User: What surface of the EutP/PduV family GTP-binding protein from Enterococcaceae does this nanobody cover?

Target: MKKRILIVGPNQKHNILIAEAIEHTNRPIRKVANISYTDETIIVPSAYLESPWMHKHIISLQQNASKVLFLVPIPSSKKTYPPNFAHVLRVPVIGVAIYETKENRIAQQQMAKKILEEIGCTTQQVFLDLDNEEIRVFAEKIR

Starting nanobody: QVQLQESGGGLVQAGGSLRLSCAASGNIFSRITIGWYRQAPGKEREFVAAIRSDGSTNYADSVKGRFTISRDNAKNTVYLQMNSLKPEDTAVYYCASLALNYWGQGTQVTVSS

Reply: It covers a helical face where the target's Val137 lies among Glu133, Glu134, Glu140 and Lys141, along with Phe127 on a strand and Asp131 in a loop. Numbering is sequential along each chain. All structures here are predicted, and every outcome reflects a computed assessment of the interface rather than a measurement.

User: What happens with lysine in place of Ser53 in CDR2 and valine in place of Leu98 in CDR3?

Reply: This mutant scores below the starting design. Ser53 hydrogen-bonds to the target's Asp131, and Leu98 rests against its Phe127. The mutant has no reliable placement, so neither replacement can be singled out.

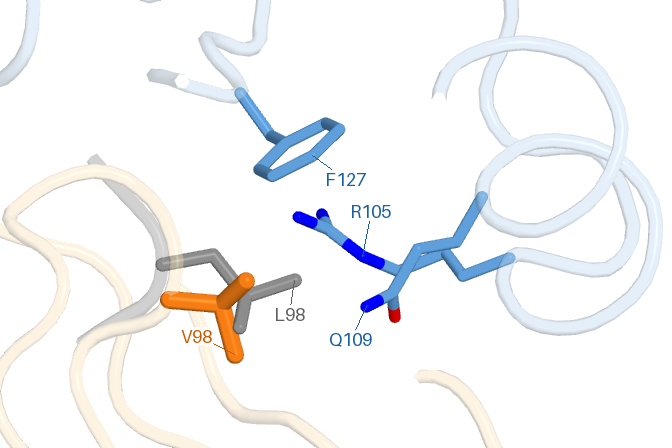
Valine (orange) in place of Leu98 (gray), overlaid on the earlier pose, with target Arg105, Gln109 and Phe127 in blue. In every panel, a dashed line is a polar contact in that particular model; the discussion ignores those that don't recur across predictions.

User: And tyrosine in place of Thr33 in CDR1, with valine in place of Ala99 in CDR3?

Reply: The pair is expected to hurt. Both original residues touch the target's Glu134, and Ala99 makes a backbone hydrogen bond with its Phe127. Larger side chains may crowd this spot, though the mutant's arrangement is uncertain.

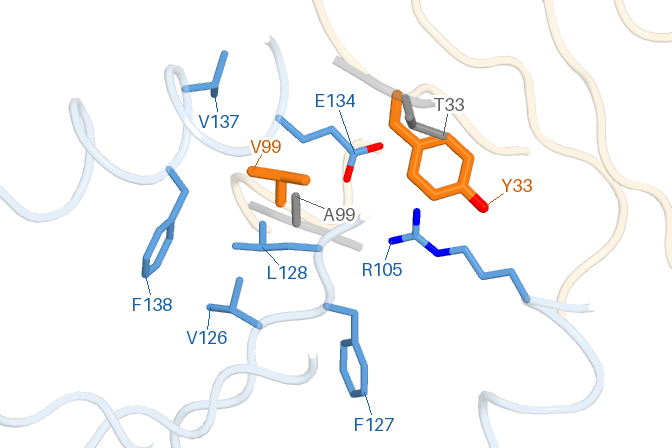
Tyrosine in place of Thr33 and valine in place of Ala99, with target Phe127 and Glu134.

User: What about proline in place of Ala99?

Reply: It scores below the parent sequence, with no dependable pose. Proline lacks an amide hydrogen and restricts the backbone, which could disrupt pairing with the target's Phe127.

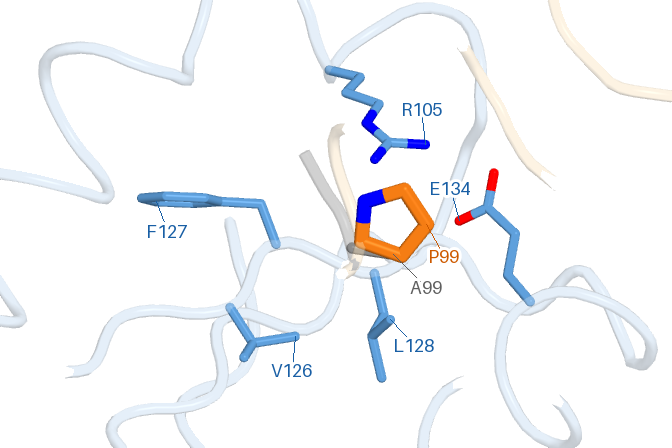
Proline in place of Ala99, with target Val126, Phe127 and Glu134.

User: How does phenylalanine in place of Arg31 in CDR1 fare?

Reply: That is expected to hurt. Arg31 lies against the target's Val137 and forms salt bridges with its Glu133 and Glu140. The new contacts are unclear, but a neutral ring cannot supply that charge pairing.

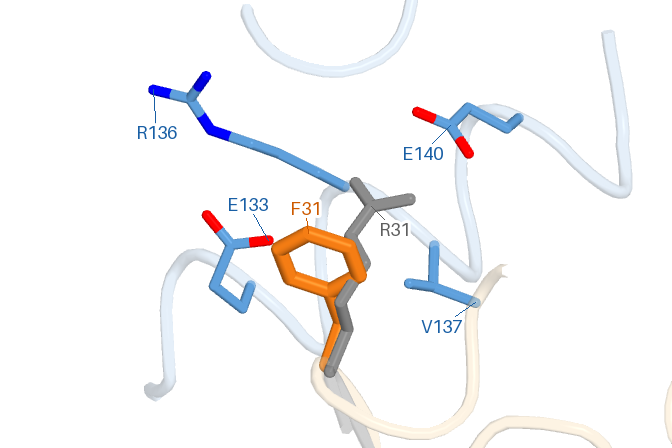
Phenylalanine in place of Arg31, overlaid on the earlier pose, with target Glu133, Val137 and Glu140.

User: And lysine in place of Ala99?

Reply: The mutant scores below the parent sequence and cannot be placed reliably. Although the target's Glu134 offers an opposite charge, lysine may be too long for the space alanine occupies.

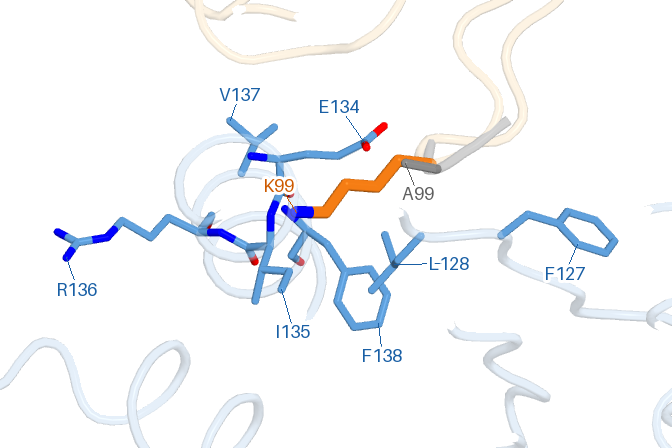
Lysine in place of Ala99, overlaid on the earlier pose, with target Phe127, Glu134 and Phe138.

User: What does tyrosine in place of Ile32 in CDR1 do?

Reply: It is expected to hurt. Ile32 makes a nonpolar contact with the target's Val137. A bigger ring with a polar tip may fit poorly there, although no trustworthy pose shows how.

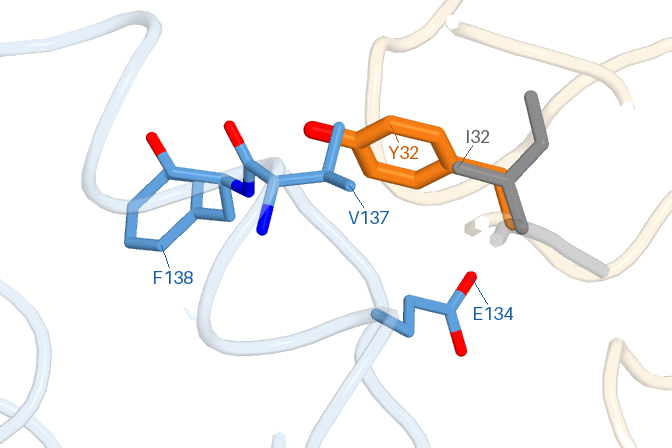
Tyrosine in place of Ile32, overlaid on the earlier pose, with target Glu134, Val137 and Phe138.

User: What about asparagine in place of Thr33?

Reply: This scores above the parent sequence and is carried forward. Asn33 keeps a hydrogen bond to the target's Glu134 and also nestles against it, perhaps because its amide reaches farther. Elsewhere, the binder's Ile28 loses contact with target Val137, and its Ser53 loses the bond to target Asp131.

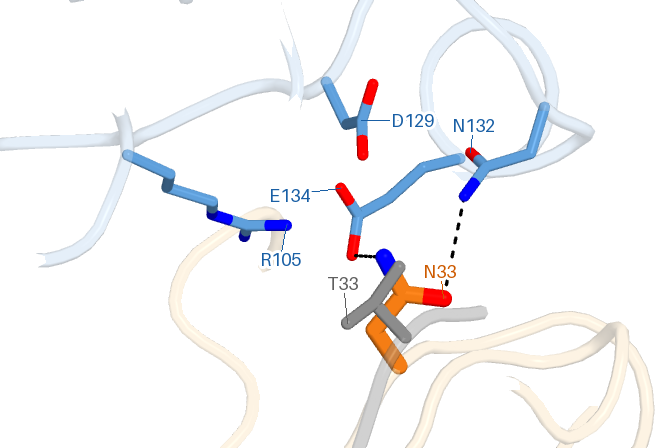
Asparagine in place of Thr33, with target Asp129, Asn132 and Glu134.

User: And lysine in place of Arg52 in CDR2, with serine in place of Ala99?

Reply: Together they score far below the new parent sequence. There, Arg52 forms a salt bridge with target Asp129, and Ala99 touches target Glu134. Without a credible pose for the mutant, contacts cannot explain the size of the drop.

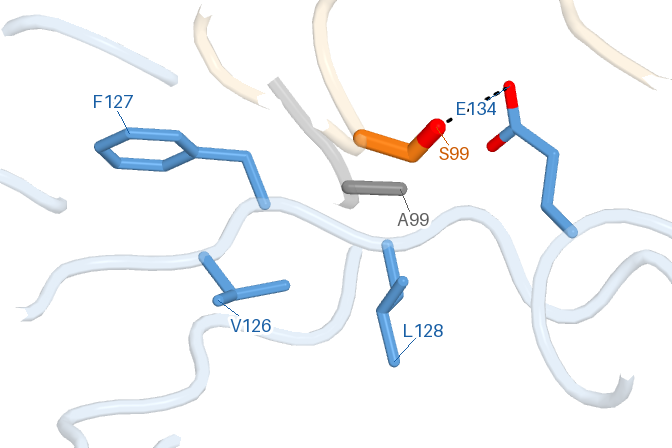
Serine in place of Ala99, with target Phe127 and Glu134.

User: What does serine in place of Ala99 do alone?

Reply: It is expected to hurt. Serine keeps alanine's contact with the target's Glu134 and adds a hydrogen bond to it, so the contacts do not account for the result.

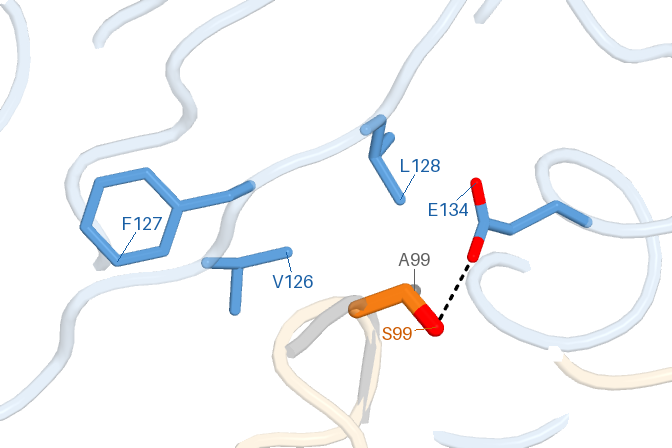
Serine in place of Ala99, with target Val126, Phe127, Leu128 and Glu134.

User: How about threonine in place of Asn33 and histidine in place of Ser53?

Reply: The mutant scores about level with the parent sequence, which stays. Threonine retains the hydrogen bond to target Glu134 but loses asparagine's packing. Where Ser53 only grazes target Asn132, histidine hydrogen-bonds to target Asp131 and leans on it and Glu133. The gain and loss may cancel.

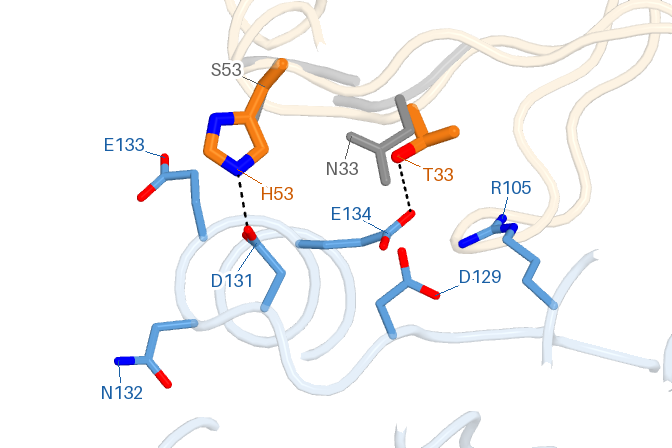
Threonine in place of Asn33 and histidine in place of Ser53, with target Asp131, Glu133 and Glu134.

User: And lysine in place of Arg52 alone?

Reply: It scores below the parent sequence. Lysine keeps the salt bridge to target Asp129, but loses arginine's packing against target Lys102 and sits near the positive charges of that residue and Arg105. The binder's Asn33 also stops packing against target Glu134. A looser fit may be the cost.

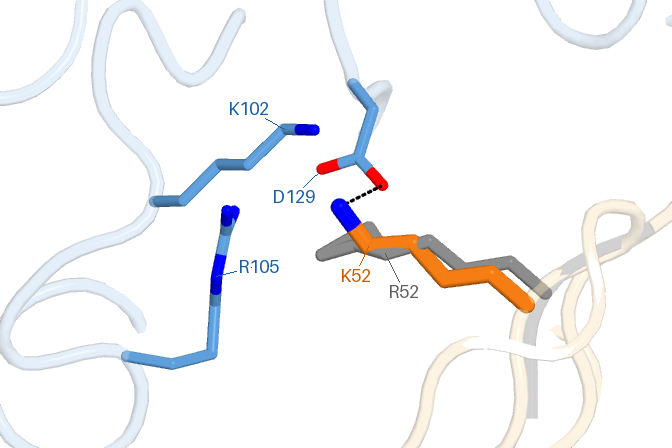
Lysine in place of Arg52, with target Lys102, Arg105 and Asp129.

User: What about phenylalanine in place of Tyr59 in CDR2?

Reply: The prediction is essentially unchanged, and the replacement is not kept. Tyr59 just brushes the target's Ile106, and phenylalanine makes no consistent contact, suggesting that the hydroxyl matters little.

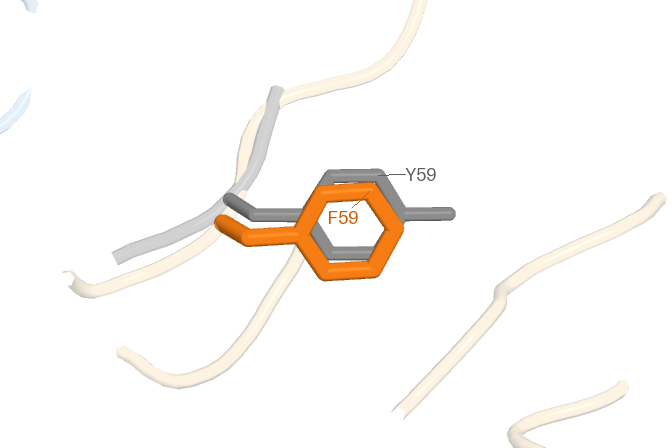
Phenylalanine in place of Tyr59, with no target residue near enough to draw.

User: What happens with threonine in place of Asn33 and lysine in place of Arg52?

Reply: This combination is expected to hurt badly. It replaces the binder residues that engage target Glu134 and Asp129, and no reliable pose emerges. Each choice is also unfavorable separately, so their costs plausibly accumulate.

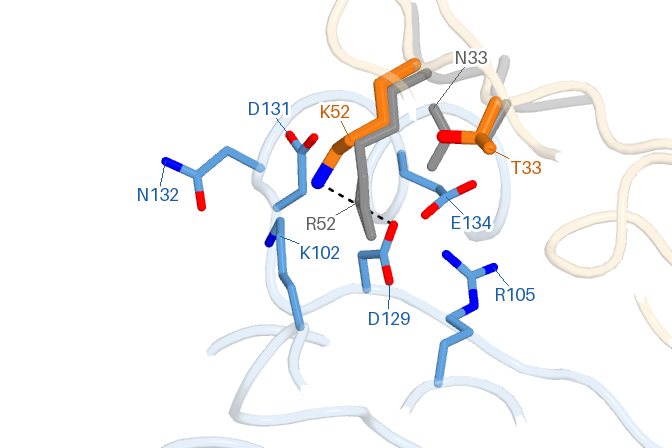
Threonine in place of Asn33 and lysine in place of Arg52, with target Lys102, Asp129 and Glu134.

User: And serine in place of Ala99 with phenylalanine in place of Leu100, both in CDR3?

Reply: This mutant scores far above the parent sequence, and both replacements are kept. Leu100 touches the target's Val137 and Lys141, whereas phenylalanine also reaches its Val126, Glu134 and Phe138. Ser99 trades alanine's packing against target Glu134 for a hydrogen bond, and bonds to the backbone of target Phe127 through both backbone and side chain.

The pose shifts too. The binder's Ile28 regains target Val137, and its Tyr37 and Leu98 meet target Ile106. Leu98 leaves target Phe127, and the binder's Asp54 loses a salt bridge to target Lys102. Since serine alone is unfavorable, the ring's broader nonpolar contact probably drives the gain, though no mutant shows phenylalanine without serine.

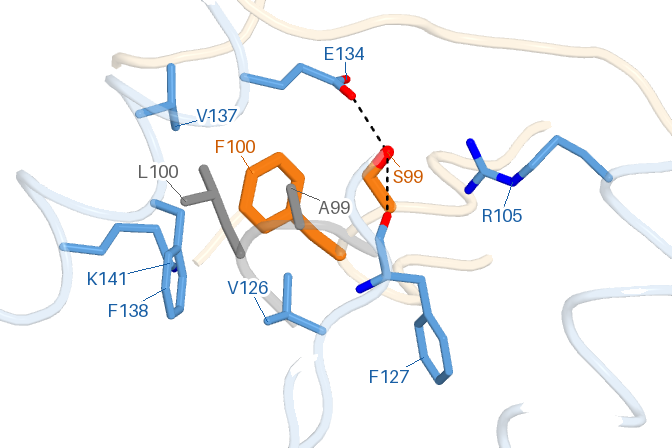
Serine in place of Ala99 and phenylalanine in place of Leu100, with target Val126, Phe127, Glu134, Val137 and Phe138.

User: What does lysine in place of Arg52 do in this parent sequence?

Reply: Here it is expected to help, and it is kept. In the shifted pose, Arg52 has no salt bridge and lies near the target's positive Lys102. Lysine only skims target Asp131, while the binder's Leu98 loses packing against target Gln109. Relief of repulsion may explain the reversal, now that arginine has no useful contact to give up.

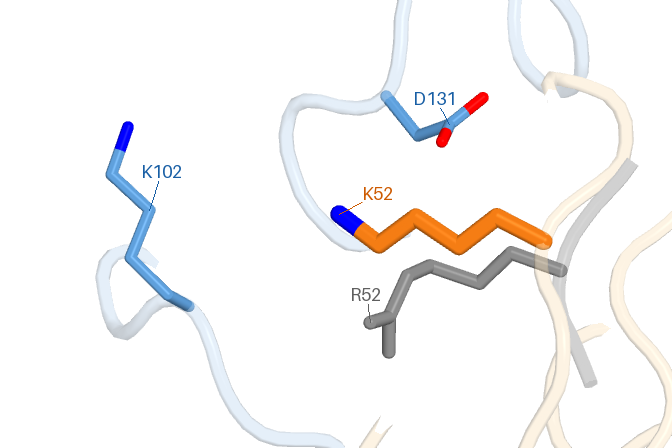
Lysine in place of Arg52, with target Lys102 and Asp131.

User: Which design comes out best, and what does this target want?

Reply: The best carries Asn33, Lys52, Ser99 and Phe100. It scores far above the start, with a confidently predicted interface.

Its sequence: QVQLQESGGGLVQAGGSLRLSCAASGNIFSRINIGWYRQAPGKEREFVAAIKSDGSTNYADSVKGRFTISRDNAKNTVYLQMNSLKPEDTAVYYCASLSFNYWGQGTQVTVSS

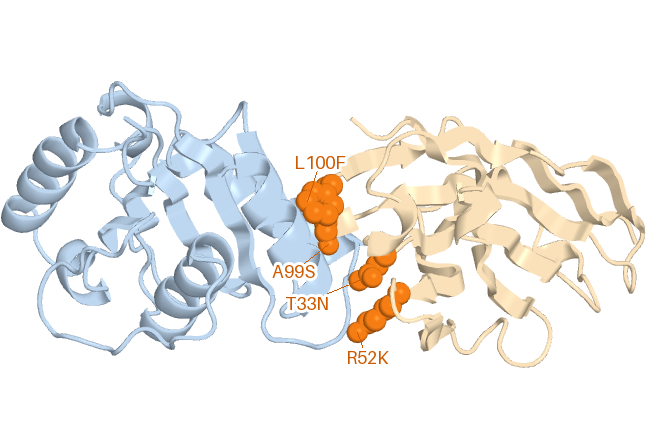
The whole final complex, with the target pale blue, the binder pale orange and side chains that differ from the start as orange spheres.

The predictions favor an aromatic ring at binder position 100, against the target's Val126, Val137 and Phe138. Alongside that ring, they favor a small serine at 99, hydrogen-bonding to target Glu134 and the Phe127 backbone. In CDR1, they favor arginine at 31 for target Glu133 and Glu140, and asparagine at 33 for target Asp131 and Glu134.

They disfavor proline or lysine at 99, phenylalanine at 31 and tyrosine at 32. Position 52 depends on the pose: arginine is preferred while it reaches target Asp129, and lysine once Ser99 and Phe100 are present.